Substitutions in a minibinder against a bacterial protein tyrosine phosphatase

The target is a bacterial protein tyrosine phosphatase: MKKIVFVCLGNICRSPMAEFVMKSLTDQLKIESRATSSWEHGNPIHRGTQAIFKKYAISYDRNKTSQQISAADFADFDYVIGMDESNVRDLKRMAPEDFQHKIYQFEEESVPDPWYTGDFDQTYDLVLAGCKKWLERLDG

The starting binder is: QPDYERMNNYELRDYFIEAARGYVRAGAGFDEFYAALRRERPDLFAVLTRRHSERDMRMVYEDYARQQ

All structures and binding outcomes here are computational estimates, and none has been measured.

The first step changes the binder's R to S at position 55, which grazes target M94, and Q to R at position 67, which rests on target Y116, both in helix 4. Is the predicted binding stronger or weaker than at the start? Stronger. The serine has no steady contact, while the arginine keeps Y116 and adds a salt bridge to target D84, despite the positive target R14 nearby. That bridge may help, though neither substitution is tested alone. This variant becomes the parent sequence, the best so far, on which further changes are made.

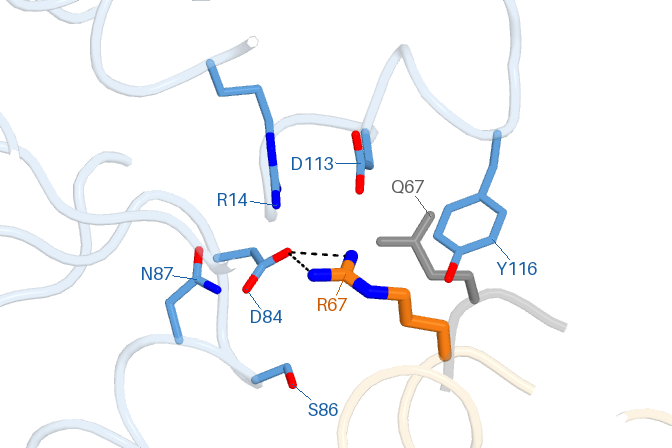
Q to R at position 67, with the old side chain gray, the new one orange, and target residues including R14, D84 and Y116 blue. The close-ups each come from a single predicted structure, whose polar contacts are dashed; some don't hold up in repeat predictions, and the text doesn't count them.

Next come M to N at position 59, which lies against target L9, T36 and S37, and R to L at position 67, the partner of target D84. Is this variant expected to at least match the parent sequence? No, it falls far short. No reliable bound structure emerges, perhaps because the short, polar asparagine cannot replace methionine's packing and leucine cannot form a salt bridge.

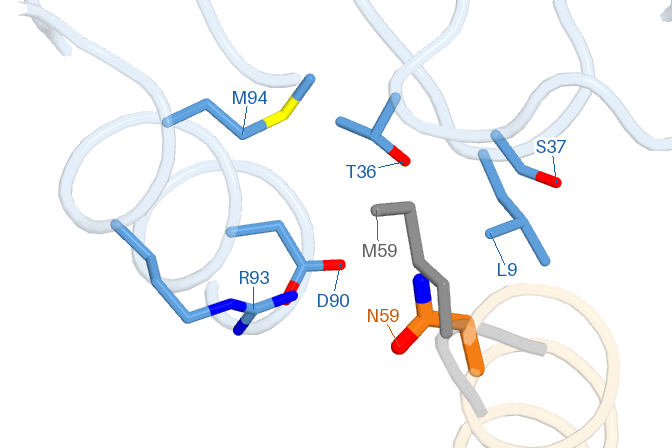
M to N at position 59, near target L9, T36 and S37.

Now take R to L at position 13, where arginine in helix 1 touches target W39 and W115 and hydrogen bonds to Y116, with H to Y at position 52, a loop contact with target W39. What is the expected outcome? Binding is likely much impaired. The binder cannot be placed with confidence; leucine may lack the reach and polar tip this aromatic patch needs.

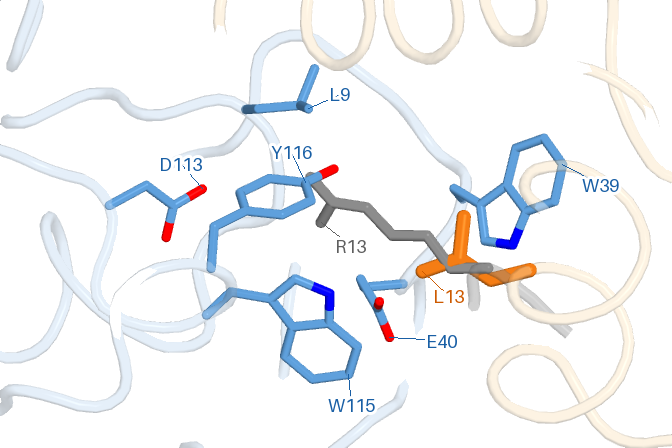
R to L at position 13, near target W39, W115 and Y116.

This step pairs D to W at position 14, which touches target W115, with R to E at position 67, beside target D84 and Y116. Is the pair predicted to be beneficial? No, it is inconsequential, and the parent sequence stays. Tryptophan keeps the W115 contact. Glutamate sits near the like-charged D84 but retains Y116 and hydrogen bonds to the backbone of target D113. The new contacts may offset the lost bridge, so positive charge at position 67 seems dispensable here.

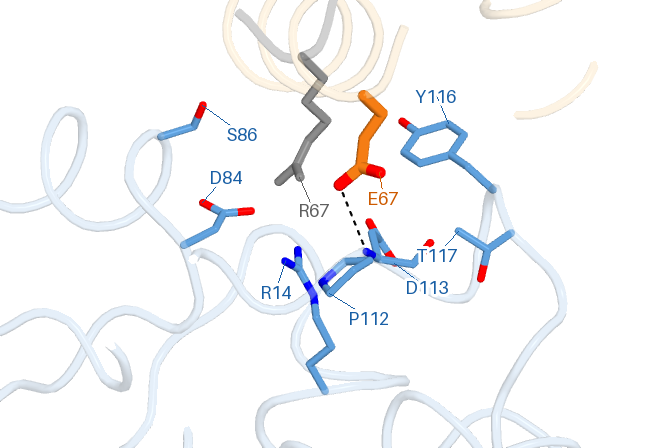
R to E at position 67, near target D84, D113 and Y116.

Consider N to V at position 9, which hydrogen bonds with the backbone of target W39, and D to A at position 63, which touches target L9 and hydrogen bonds to S86. What is the predicted verdict? Unfavorable: much weaker binding. The complex is too uncertain to read, but neither new side chain can hydrogen bond, which could explain the loss.

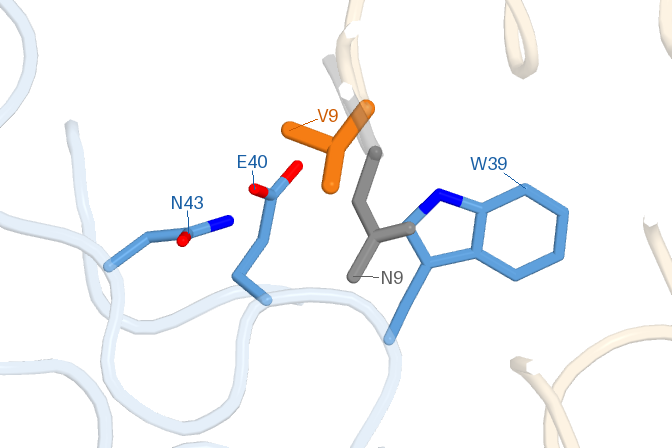
N to V at position 9, near target W39, E40 and N43.

Another step makes H to Q at position 52 and Y to E at position 64, which lean on target W39 and Y116 respectively. Is modelled binding improved, or does it regress? It regresses sharply. No dependable pose is found. Both substitutions remove a ring from an aromatic neighbor, plausibly costing packing.

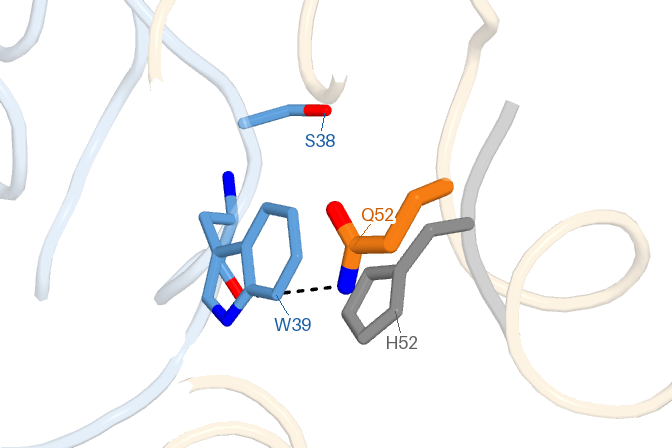
H to Q at position 52, beside target S38 and W39.

Try F to Y at position 16, which contacts target W39, with R to Y at position 66, which hydrogen bonds to target S86 and pairs with D90. Should we expect a stronger binder or a weaker one? Neither; the prediction is about equal, and the parent sequence is kept. The first tyrosine still meets W39, while the second touches target E85 and S86 and hydrogen bonds to S110, apparently a fair trade for the salt bridge.

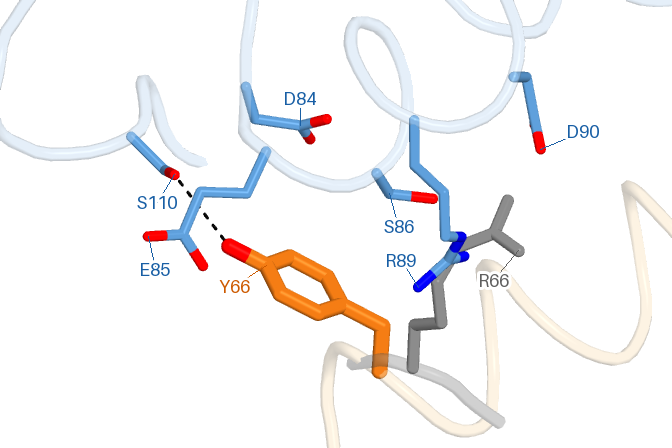
R to Y at position 66, near target E85, S86, D90 and S110.

Within helix 1 come R to I at position 13, which engages target W39, W115 and Y116, and I to F at position 17, which touches W115. Does the prediction clear the bar set by the parent sequence? No, it misses widely. With no trustworthy complex to inspect, the missing arginine is a reasonable suspect, though the larger phenylalanine could also crowd W115.

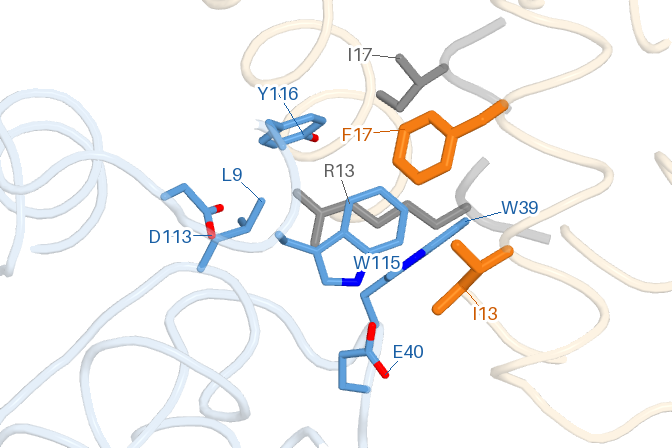
R to I at position 13 and I to F at position 17, near target W39, W115 and Y116.

Two neighbors of target W39 change together: N to K at position 9, its hydrogen bonding partner, and H to I at position 52, which rests against it. How is binding expected to fare? It is likely impaired. Both new residues touch W39 and the binder's backbone hydrogen bond survives, but the one from asparagine's side chain is gone, which may be the cost.

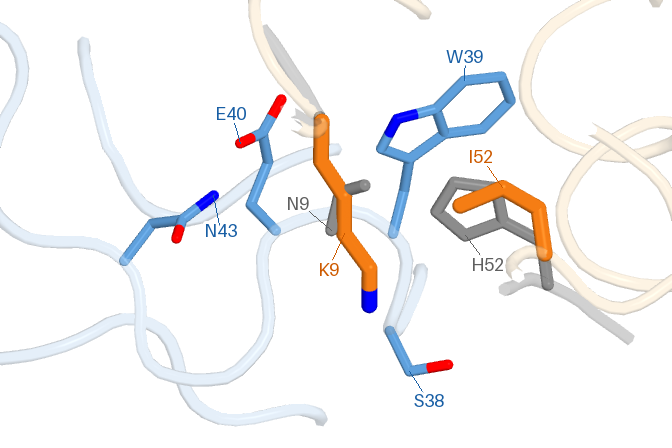
N to K at position 9 and H to I at position 52, around target W39.

Here N to K at position 9, bonded to target W39, accompanies Y to F at position 64, which lies on target Y116. Does this benefit predicted engagement? No, it is detrimental. Phenylalanine preserves the Y116 contact, whereas lysine bonds to target N43 in place of W39, making position 9 the likelier cause.

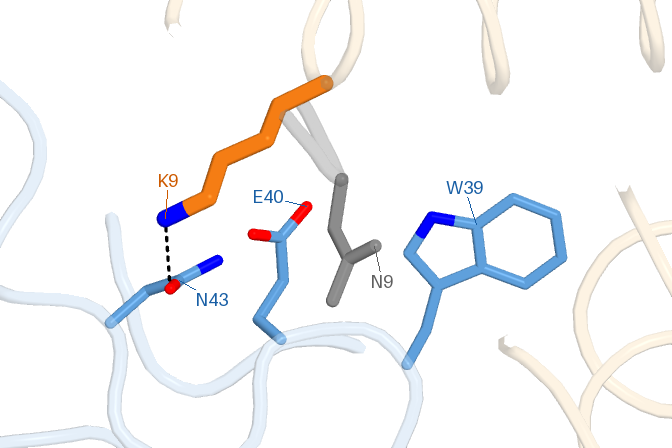
N to K at position 9, near target W39, E40 and N43.

The next step combines R to M at position 13, among target W39, W115 and Y116, with D to Y at position 63, beside target L9 and S86. What is the computed verdict? Unfavorable: weaker binding. Methionine touches both tryptophans but loses the hydrogen bond to Y116. Tyrosine packs against target L9, D84 and S86 and hydrogen bonds to R14 and D84. These gains seemingly fail to replace the original polar contacts.

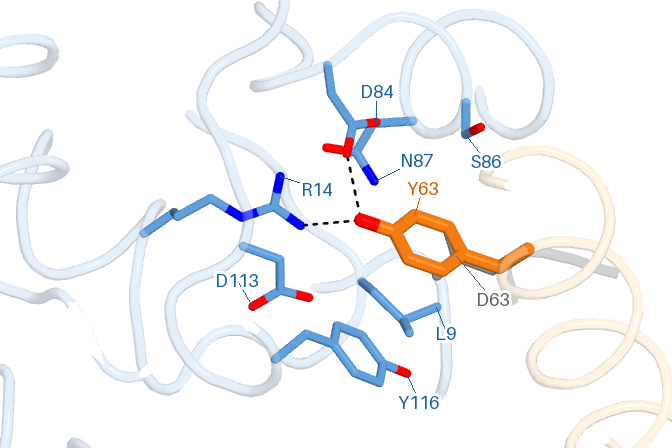
D to Y at position 63, near target L9, R14, D84 and S86.

Take H to Y at position 52, against target W39, and R to K at position 67, against target D84 and Y116. Is this a predicted improvement or a regression? Neither; it performs on par and is not carried forward. Tyrosine keeps a ring on W39, and lysine keeps both the salt bridge and the packing. This tolerance suggests that position 13 drove the earlier loss when the same tyrosine came with leucine there.

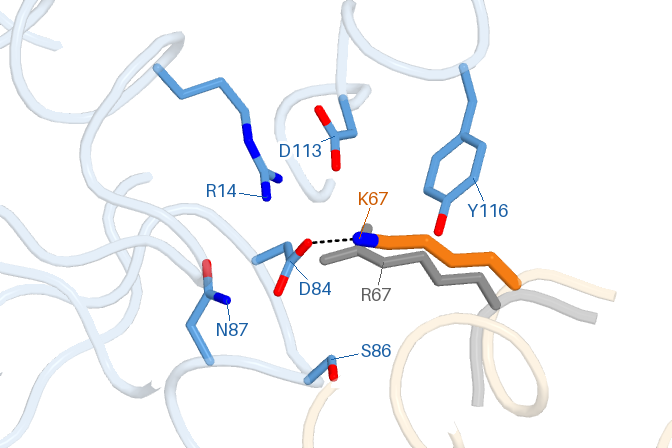
R to K at position 67, near target R14, D84 and Y116.

Now N to M at position 9, bonded to target W39, joins Y to T at position 10, which touches target I12 and N43 and hydrogen bonds to the P44 backbone. Is the modelled binder stronger or weaker? Weaker. Methionine touches W39 and keeps the backbone bond but cannot supply asparagine's side-chain bond. Threonine bonds to target E40 and touches W115, giving up tyrosine's contacts. Either loss could matter.

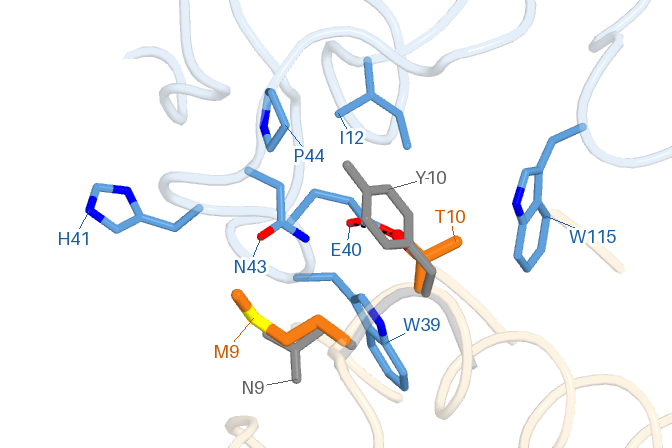
Y to T at position 10 and N to M at position 9, near target I12, W39, E40 and W115.

Suppose we make F to D at position 16, on target W39, and D to K at position 63, by target L9 and S86. Is predicted binding at least as good as the parent sequence's? No, it is far below. No convincing pose results. Aspartate puts charge where a ring met tryptophan, and lysine may be repelled by target R14.

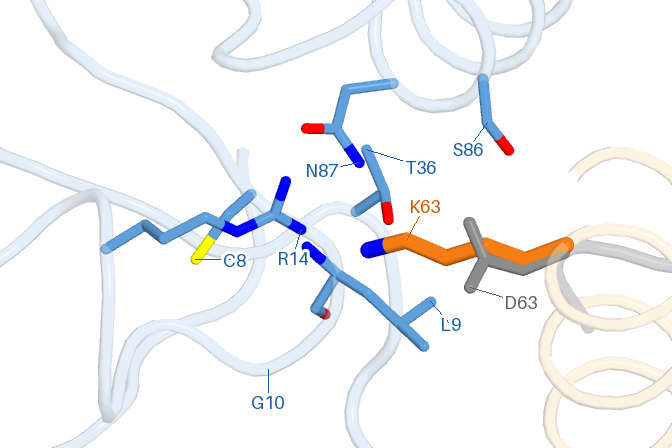
D to K at position 63, laid onto the parent sequence's pose near target L9, R14 and S86.

This step brings R to P at position 13, the contact with target W39, W115 and Y116, and M to Y at position 59, on target L9, T36 and S37. What outcome should we expect? Binding is likely severely impaired. The bound arrangement is unresolved; proline may disturb helix 1 besides removing arginine's contacts, and tyrosine may fit poorly in methionine's place.

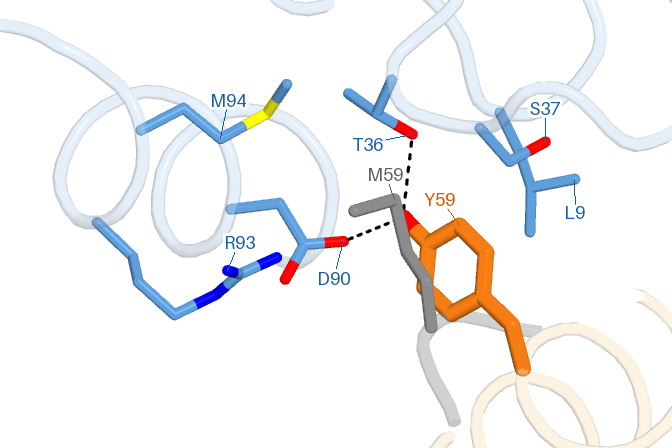
M to Y at position 59, near target L9, T36, S37 and D90.

Next are D to K at position 14, which touches target W115, and R to T at position 66, which engages target S86 and D90. Can these be called beneficial in the prediction? Yes, greatly, and this variant becomes the parent sequence. Lysine stays on W115, and threonine hydrogen bonds to target R89. Elsewhere, binder Y10 gains target W115 while losing its bond to P44, and binder V60 gains target L9. A smaller residue at position 66 may let the helices settle better, but the contacts do not fully explain so large a gain or show which substitution supplies it.

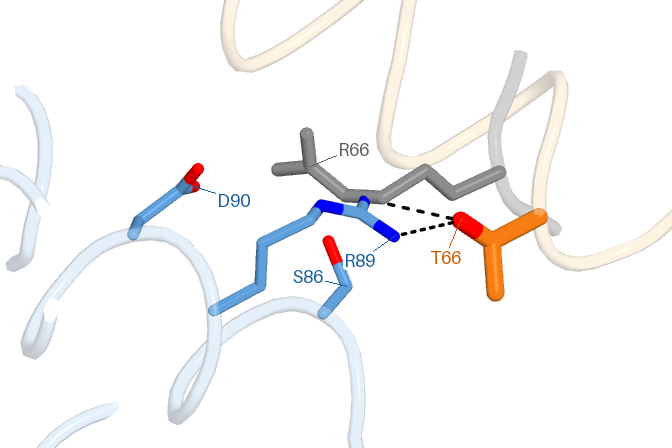
R to T at position 66, near target S86, R89 and D90.

On this background come N to K at position 9, still bonded to target W39, and M to Y at position 59, now against target T36, S37, D90 and M94. What is the verdict on modelled binding? Unfavorable: far weaker. No pose can be trusted. Earlier variants with this lysine suffered less, which casts suspicion on the tyrosine.

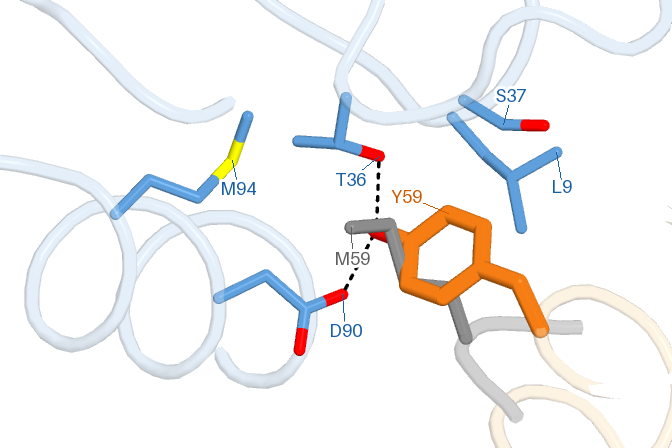
M to Y at position 59, near target T36, S37, D90 and M94.

Consider N to L at position 9, the partner of target W39, and R to L at position 67, which now bridges target D84 and D113 and touches Y116. Does predicted binding improve or regress? It regresses. The first leucine only brushes target W39 and N43, and the second touches D84 and Y116 without salt bridges. The lost polar contacts probably outweigh a new bridge from binder D63 to target R14.

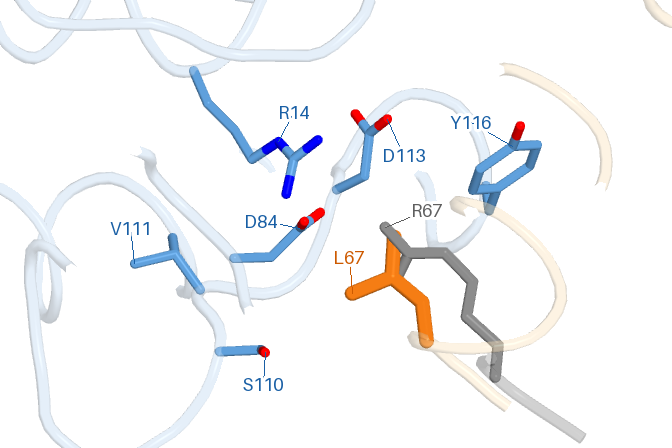
R to L at position 67, near target D84, D113 and Y116.

Now pair R to N at position 6, a loop residue with no lasting target contact, with M to Y at position 59, on target T36, S37, D90 and M94. Is the expected binding stronger or weaker? Much weaker, with no credible placement of the binder. Since position 6 contributes no steady contact, the likeliest explanation is that a bulky, rigid ring cannot fit where flexible methionine does.

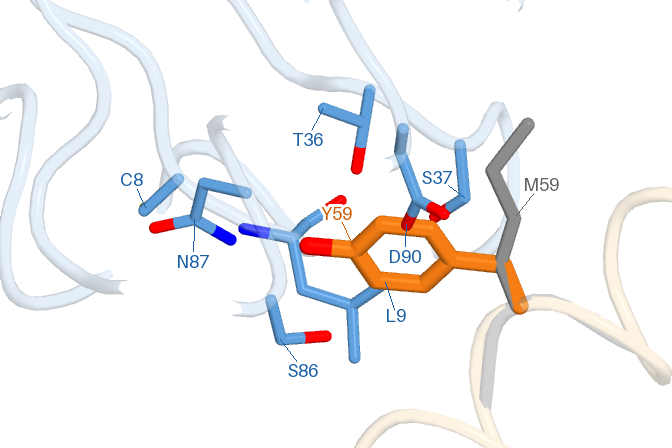
M to Y at position 59, laid onto the parent sequence's pose near target L9, T36, S37 and D90.

The best design overall, predicted to bind far better than the start, carries D to K at position 14, R to S at position 55, R to T at position 66 and Q to R at position 67: QPDYERMNNYELRKYFIEAARGYVRAGAGFDEFYAALRRERPDLFAVLTRRHSESDMRMVYEDYATRQ

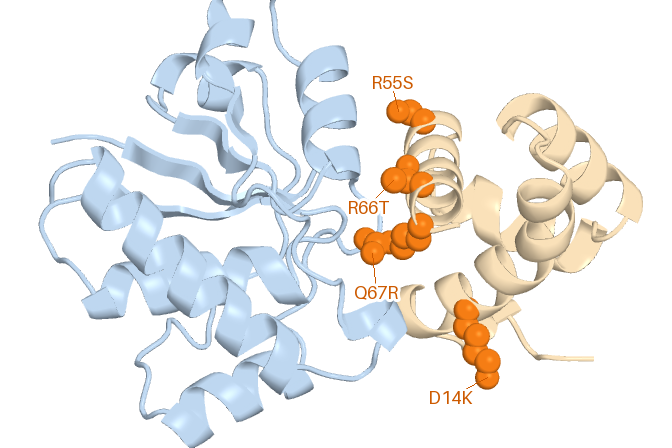
The whole final complex, with the target pale blue, the binder pale orange and side chains that differ from the start as orange spheres.

The predictions favor a binder that covers target W39, W115 and Y116 and secures that packing with polar contacts. In helix 1, this means binder N9 for hydrogen bonds to target W39, binder R13 to reach across the aromatic patch, and rings at positions 10 and 16. Loop position 52 accepts histidine or tyrosine. In helix 4, they favor flexible methionine at position 59, aspartate at 63 and an aromatic residue at 64. Position 67 suits a long, charged side chain, with arginine bridging target D84 and D113, and threonine at 66 does best together with lysine at 14.

Because substitutions come in pairs, these individual preferences remain inferences. The predictions argue most consistently against replacing binder N9, R13, M59 or D63, especially with tyrosine at position 59. They also disfavor leucine at position 67 and acidic residues in place of the rings at positions 16 and 64.